Substitutions in a minibinder against a cystatin-B-like protein

The target is a cystatin-B-like protein from the red-bellied piranha, Pygocentrus nattereri. The site combines a helical stretch bearing two arginines, neighbouring strands, and a loop carrying a tryptophan. The binder has 88 residues. All structures and outcomes described here are model predictions, and none has been tested experimentally.

Target sequence: MTTMCSRPNTANQNIQTYCDEVKPRVDSRTGKTHDVFIAKTYITKPGDQTVYLVKVHVGGDTYYHVKLMKNPAALWNKAVLQSTQIGMKLNDPLQF

Starting binder sequence: QIIPPPSGPNMTIEDLSDAISISLSNNGVKAYVEPDKKDKNRLNVYYLKDGVERTAILKAERQKDGRWKVKFKGRTVSFKELAKLLKQ

Predicted complex (target, then binder):
């Protein structure tokens, strides 16, 4: 079966919330406290709408691609960080 | 540069809970796993089975080499085995 990525979407408050939930892990794993952590765009994983790849502005011209898991149907759970790709630029494409 | 999740002897219990959550999801169990607030060796698993919310309790034991052993109902389980058991 061919799996297709969703088109990039503009981040909304829900996506920002998921990013804020994983930020402590991102800070810990990168060894930095990020004063700027603003979700810009995102895609979802083909075949698994609970997995998000989010372009996050971290200041200046530097972006991370943050991969996280969140089931929006279960309001009691929090987003789980899967990986952080650092050193990205605005125009680097989101790609699973 | 991709910064992977921690593995091996440097995992905290929070890292372990994240790893279990991810592995359960990859094996078809939509779950959220978190350390118990009071028992530092307990993980609480909140998961969906046939649309119904369920819970399970894991015991996490840090070994002498720093790695984690995870038990479910008194038996050491891999994350994949755990997913199979929770689907039953």
């Amino acid at each position: 079966m061919t799996t297709m990525c969703s088109r990039p979407n503009t981040a909304n408050q829900n996506i920002q919330t998921y990013c804020d939930e994983v930020k402590p892990r991102v800070d810990s794993r990168t060894g930095k406290t990020h004063d700027v952590f603003i979700a810009k765009t995102y895609i979802t994983k083909p075949g698994d709408q609970t997995v998000y790849l989010v372009k996050v502005h971290v200041g200046g011209d530097t972006y991370y691609h943050v991969k996280l898991m969140k089931n929006p149907a279960a309001l009691w759970n929090k987003a789980v960080l899967q990986s952080t790709q650092i050193g990205m630029k605005l125009n680097d494409p989101l790609q699973f | 540069q991709i910064i992977p999740p921690p593995s091996g002897p440097n995992m905290t219990i929070e890292d372990l809970s994240d790893a279990i959550s991810i592995s359960l999801s990859n094996n078809g169990v939509k779950a959220y796993v978190e350390p118990d607030k009071k028992d530092k060796n307990r993980l609480n698993v909140y998961y969906l089975k046939d649309g119904v919310e369920r819970t399970a309790i894991l015991k996490a034991e840090r070994q002498k080499d720093g790695r984690w052993k995870v038990k479910f109902k008194g038996r050491t389980v891999s994350f994949k085995e755990l997913a199979k058991l929770l689907k039953q």

At the start, the binder's first strand lies along target T84 to I86, its first helix faces target R25, R29, M69, V80 and Q82, and its later strands meet target W76. Each variant is made from the best design so far, called the incumbent, and compared with it.

The first variant changes I to W at position 3, in the binder's first strand. The isoleucine rests against target R29, T30 and I86 and forms a backbone hydrogen bond with T84. When this substitution is applied, binding is predicted to weaken. The tryptophan keeps the hydrogen bond and R29 but trades T30 and I86 for L81, S83 and T84. Binder E53 gains target A74, while the binder helix loses contacts with M69 and V80. The large ring probably shifts the helix off its seat, and I3 stays.

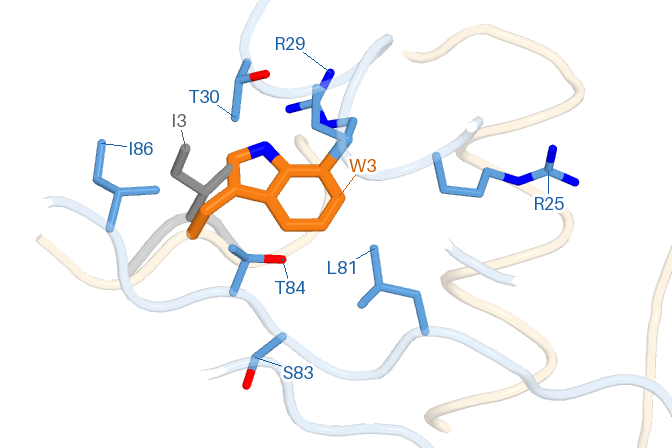
I to W at position 3, with the old side chain in gray, the new one in orange, and target residues including R29, T30, T84 and I86 in blue. Throughout, dashed lines are the polar contacts of just the one model drawn; some don't hold up in repeat predictions, and the text doesn't count them.

Binder E53, in the fourth strand, lies against target W76 and hydrogen bonds to it. Modelling E to N at position 53 suggests better binding. The shorter, neutral asparagine gives up W76 and only grazes target A73, so the contacts do not explain the gain. This variant becomes the incumbent.

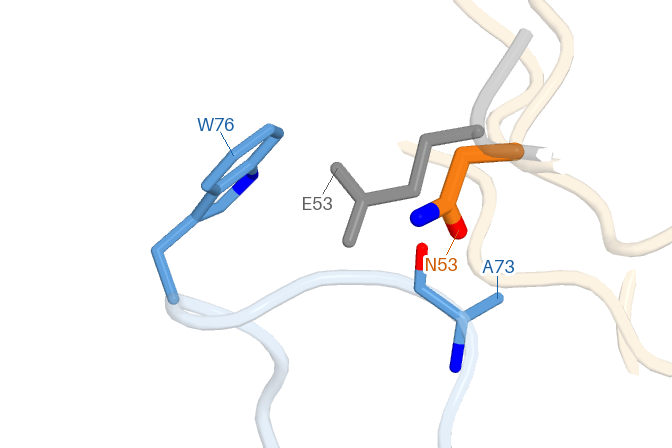
E to N at position 53, with target A73 and W76.

The substitution K to I at position 30 alters a binder loop residue that forms a salt bridge with target D48 and a hydrogen bond with T50. It comes out lower in predicted affinity. The isoleucine touches target D48, Q49, N71 and W76, and binder E14 reaches target R25. Hydrocarbon against these largely polar neighbours apparently fails to repay the two lost polar bonds, and the lysine is kept.

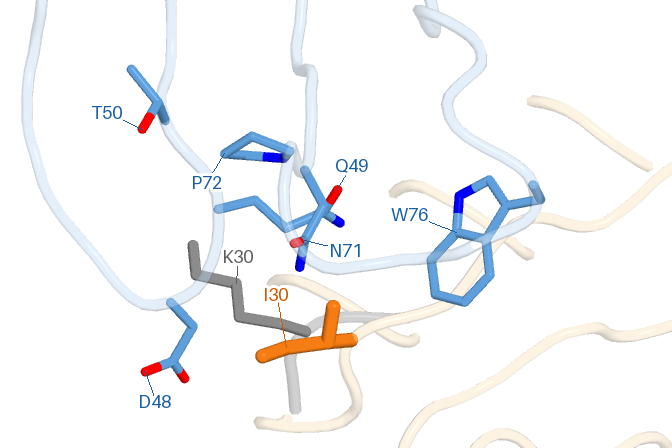
K to I at position 30, with target residues including D48, T50, N71 and W76.

Binder Y32, in the second strand, sits against target A74, W76, N77 and K78. Predicted affinity for the variant with Y to E at position 32 falls sharply. The model cannot place this binder with confidence, so no new contacts can be described. The target loop probably needs the broad aromatic face that glutamate lacks. The incumbent stands.

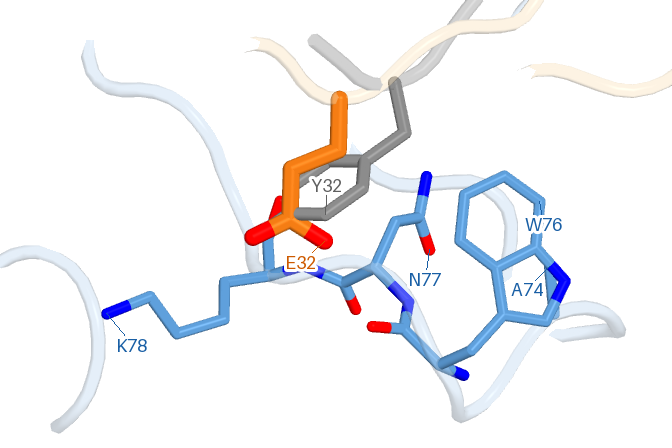
Y to E at position 32, with target A74, W76, N77 and K78.

The next variant changes I to G at position 3, where the incumbent's isoleucine contacts target R29 and I86 and its backbone pairs with T84. With this substitution, binding is expected to be much weaker, and no reliable pose emerges. Glycine removes the side chain and makes the backbone more flexible, either of which could loosen the strand pairing. Taken with the tryptophan result, this suggests a preference for a medium-sized hydrophobic residue, and I3 is retained.

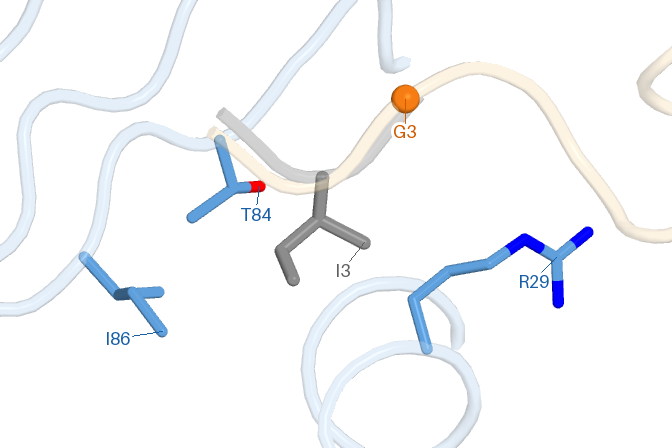
I to G at position 3, with target R29, T84 and I86.

Binder E34, in the second strand, only brushes target W76. Modelling E to I at position 34 points to far poorer binding. The isoleucine makes no consistent contact with the target, and binder I22 loses target V80. These small changes leave the size of the drop unexplained, and the substitution is dropped.

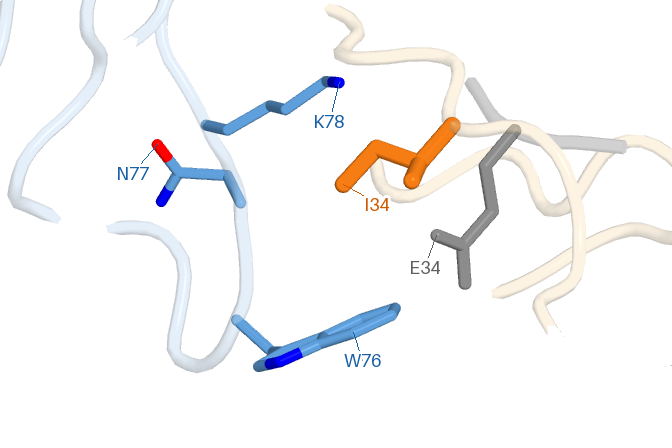
E to I at position 34, with target W76, N77 and K78.

The substitution K to N at position 30 replaces the lysine bonded to target D48 and T50 with a neutral polar residue. The prediction is for reduced affinity. The asparagine makes only glancing contact with target N71. As with isoleucine, losing a long, positively charged side chain able to pair with D48 is the likely cost in this incumbent, which is kept.

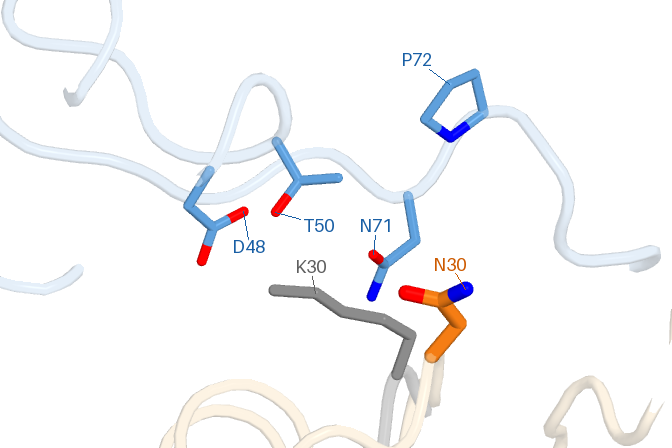
K to N at position 30, with target D48, T50, N71 and P72.

Binder D15, in the first helix, is just within reach of target R25. Predicted affinity for D to P at position 15 drops steeply. The proline has no stable target contact, and the interface rearranges. Binder E14 forms a salt bridge with target R25, binder D18 leans on R25 and leaves V80, binder N53 hydrogen bonds to the backbone of target L75, and binder Y32 loses target N77. Proline may distort the helix, and it also removes a negative charge near the target's arginines. D15 remains.

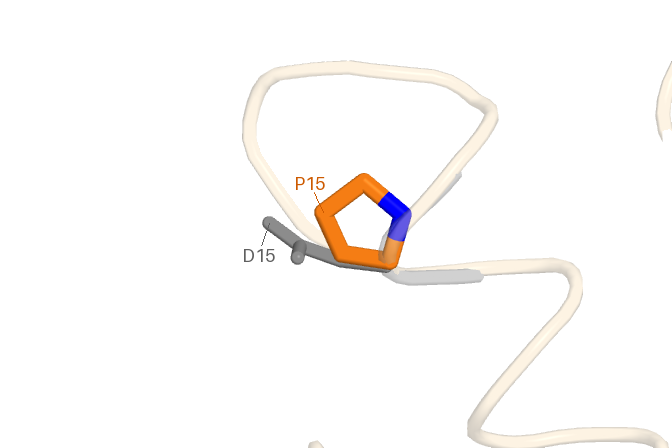
D to P at position 15, with the old binder laid onto the new pose and no target residue close enough to draw.

Binder I2, in the first strand, leans on target Q85. When I to V at position 2 is applied, predicted binding stays about the same. Valine keeps that contact, and binder K30 gains packing against target T50. Both side chains are branched and suit a strand, so the extra carbon of isoleucine seems to matter little. The incumbent is unchanged.

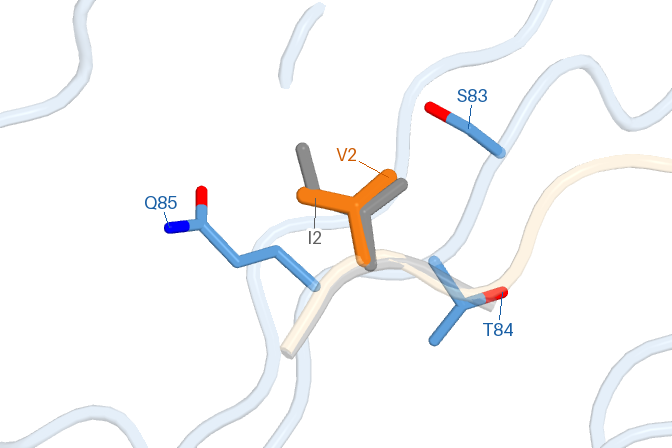
I to V at position 2, with target S83, T84 and Q85.

Binder P5, in the loop after the first strand, skims target R29 and Q82. Modelling P to I at position 5 indicates improved binding. The isoleucine settles against R29, while binder E14 gains target R25 and binder I22 gains target M69. The hydrocarbon stem of an arginine offers a surface for nonpolar packing, and using it may also seat the binder helix better. The substitution is carried forward.

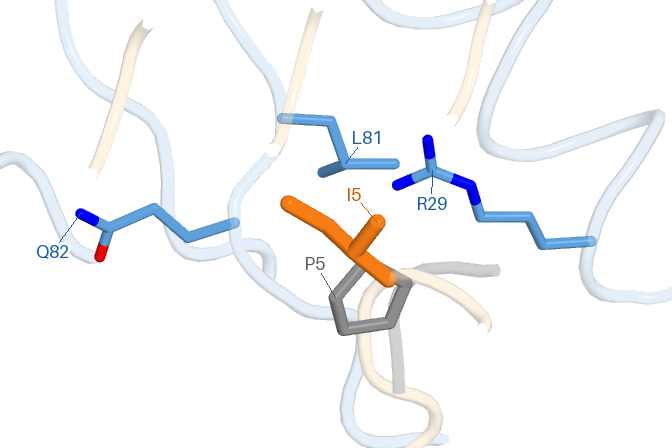
P to I at position 5, with target R29, L81 and Q82.

The following variant changes K to Y at position 30. In the new incumbent, the lysine only grazes target N71 and W76. Predicted affinity is essentially level. The tyrosine lies against target T50 and N71. Because the D48 salt bridge is already absent from this model, there may be less to lose than in the earlier substitutions here. K30 stays.

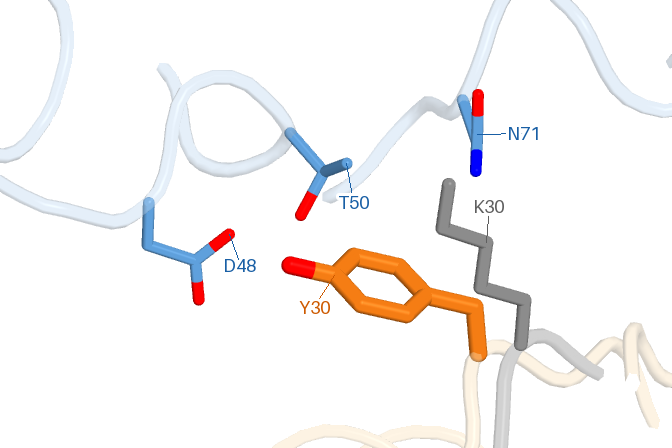
K to Y at position 30, with target D48, T50 and N71.

Binder V33, in the second strand beside Y32, has no persistent contact with the target. Predicted affinity for V to A at position 33 goes up. The alanine makes no persistent contact either, so any effect is presumably indirect, perhaps through the binder's own packing. This variant becomes the incumbent.

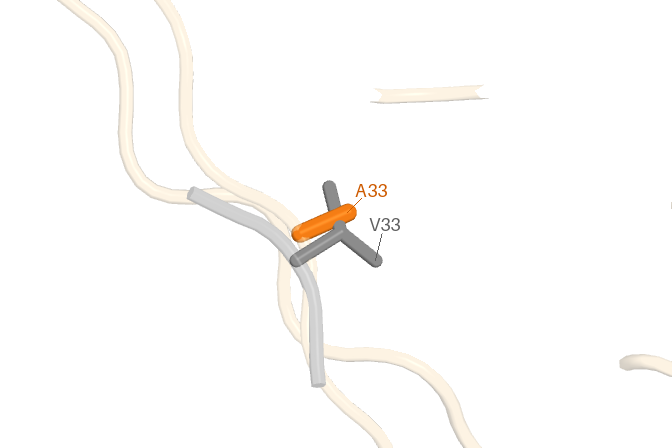
V to A at position 33, with no target residue close enough to draw.

The substitution I to P at position 5 restores the starting residue in place of an isoleucine that now contacts both target R29 and Q82. When it is applied, binding is expected to weaken greatly. The proline scarcely reaches either residue, and binder I22 loses target M69. This mirrors the forward substitution and supports a link between position 5 and the seating of the helix. I5 is retained.

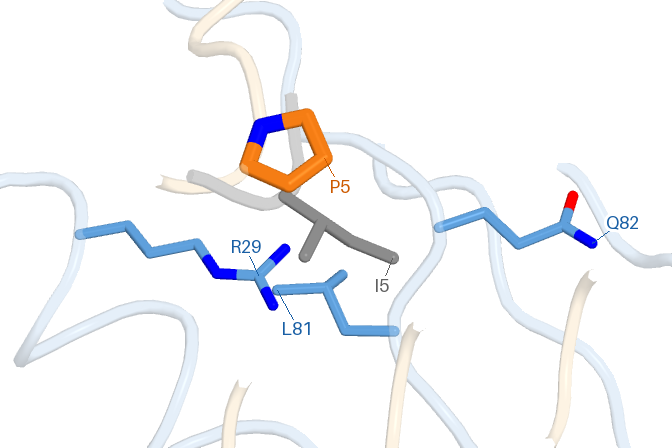
I to P at position 5, with target R29, L81 and Q82.

The neighbouring binder loop residue, P6, rests on target R29. Modelling P to L at position 6 suggests much poorer binding. Although larger, the leucine makes only marginal contact with R29. The proline ring probably holds the loop in a shape that fits against the arginine, and it stays.

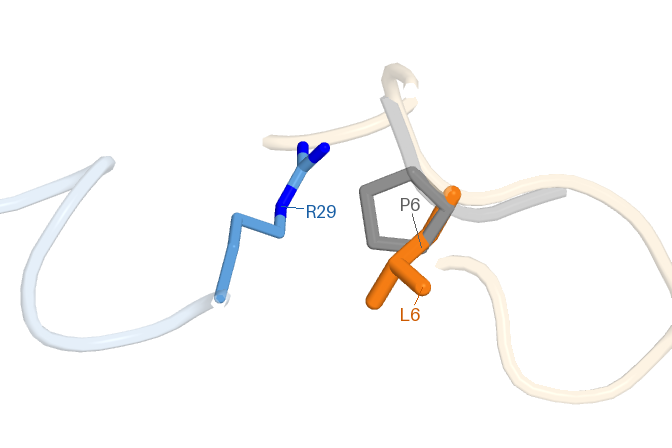
P to L at position 6, with target R29.

Binder D18, in the first helix, forms salt bridges with target R25 and R29 and touches V80. The substitution D to E at position 18 registers a decline in predicted affinity. The glutamate keeps all three partners and adds packing on R25. Binder D15 also gains a salt bridge to R25, but binder I5 loses target Q82. Charge alone appears insufficient, and the longer side chain may nudge the binder out of its best fit. D18 is kept.

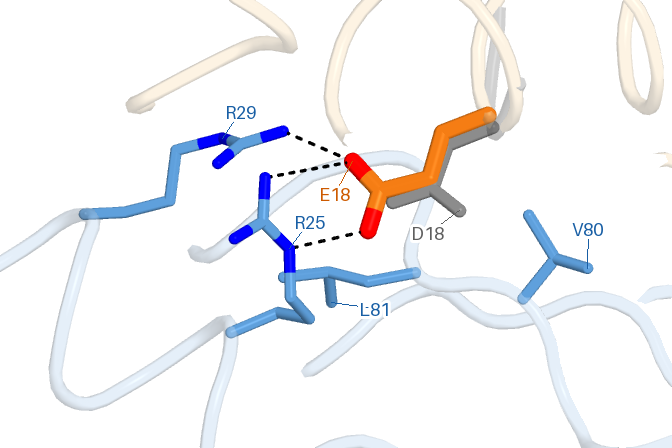
D to E at position 18, with target R25, R29, V80 and L81.

Another variant changes D to S at position 18, replacing the aspartate that bridges both target arginines and touches V80. Its predicted affinity falls a long way. The serine forms neither salt bridge and hardly reaches V80, and binder I22 loses target M69. Together with the glutamate result, this suggests that negative charge matters most and side-chain length refines the fit. The incumbent stands.

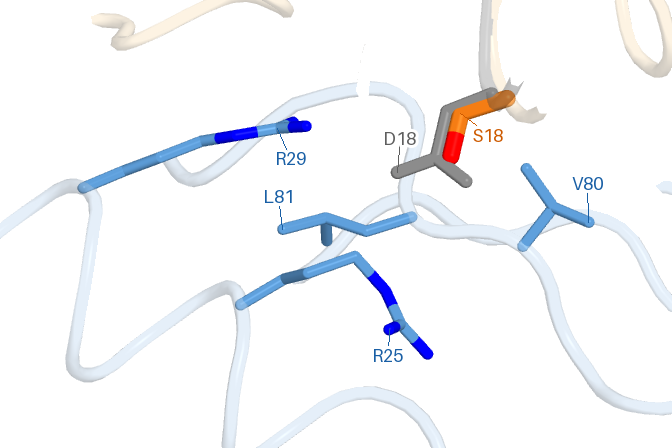
D to S at position 18, with target R25, R29, V80 and L81.

The best design overall carries E to N at position 53, P to I at position 5 and V to A at position 33. It is predicted to bind far better than the starting design, and its interface is modelled with confidence.

Final binder sequence: QIIPIPSGPNMTIEDLSDAISISLSNNGVKAYAEPDKKDKNRLNVYYLKDGVNRTAILKAERQKDGRWKVKFKGRTVSFKELAKLLKQ

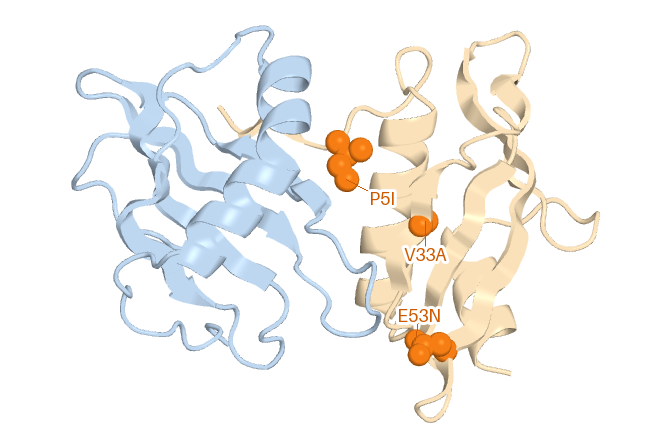
The whole final complex, with the target in pale blue, the binder in pale orange, and side chains that differ from the start as orange spheres.

For this target, the predictions favor a binder that surrounds R29 with both charge and packing. Binder D18 supplies a short acidic side chain between target R25 and R29, supported by D15, while I3, I5 and P6 cover R29. Binder Q1 and I3 pair through their backbones with target I86 and T84, and position 2 accepts isoleucine or valine. Binder S21, I22 and S25, none of them varied here, cover target M69, V80 and Q82. The target's W76 loop appears to want an aromatic residue at binder position 32, with binder Y46 alongside. Asparagine at 53 and alanine at 33 are favored for reasons the contacts do not reveal, and at 30 lysine does better than isoleucine or asparagine and about as well as tyrosine.

The predictions disfavor tryptophan or glycine at binder position 3, proline at 5 or 15, leucine at 6, a longer or uncharged residue at 18, glutamate at 32 and isoleucine at 34. Added contacts are not enough on their own, and they should be weighed against any loss of packing between the binder helix and target M69 and V80.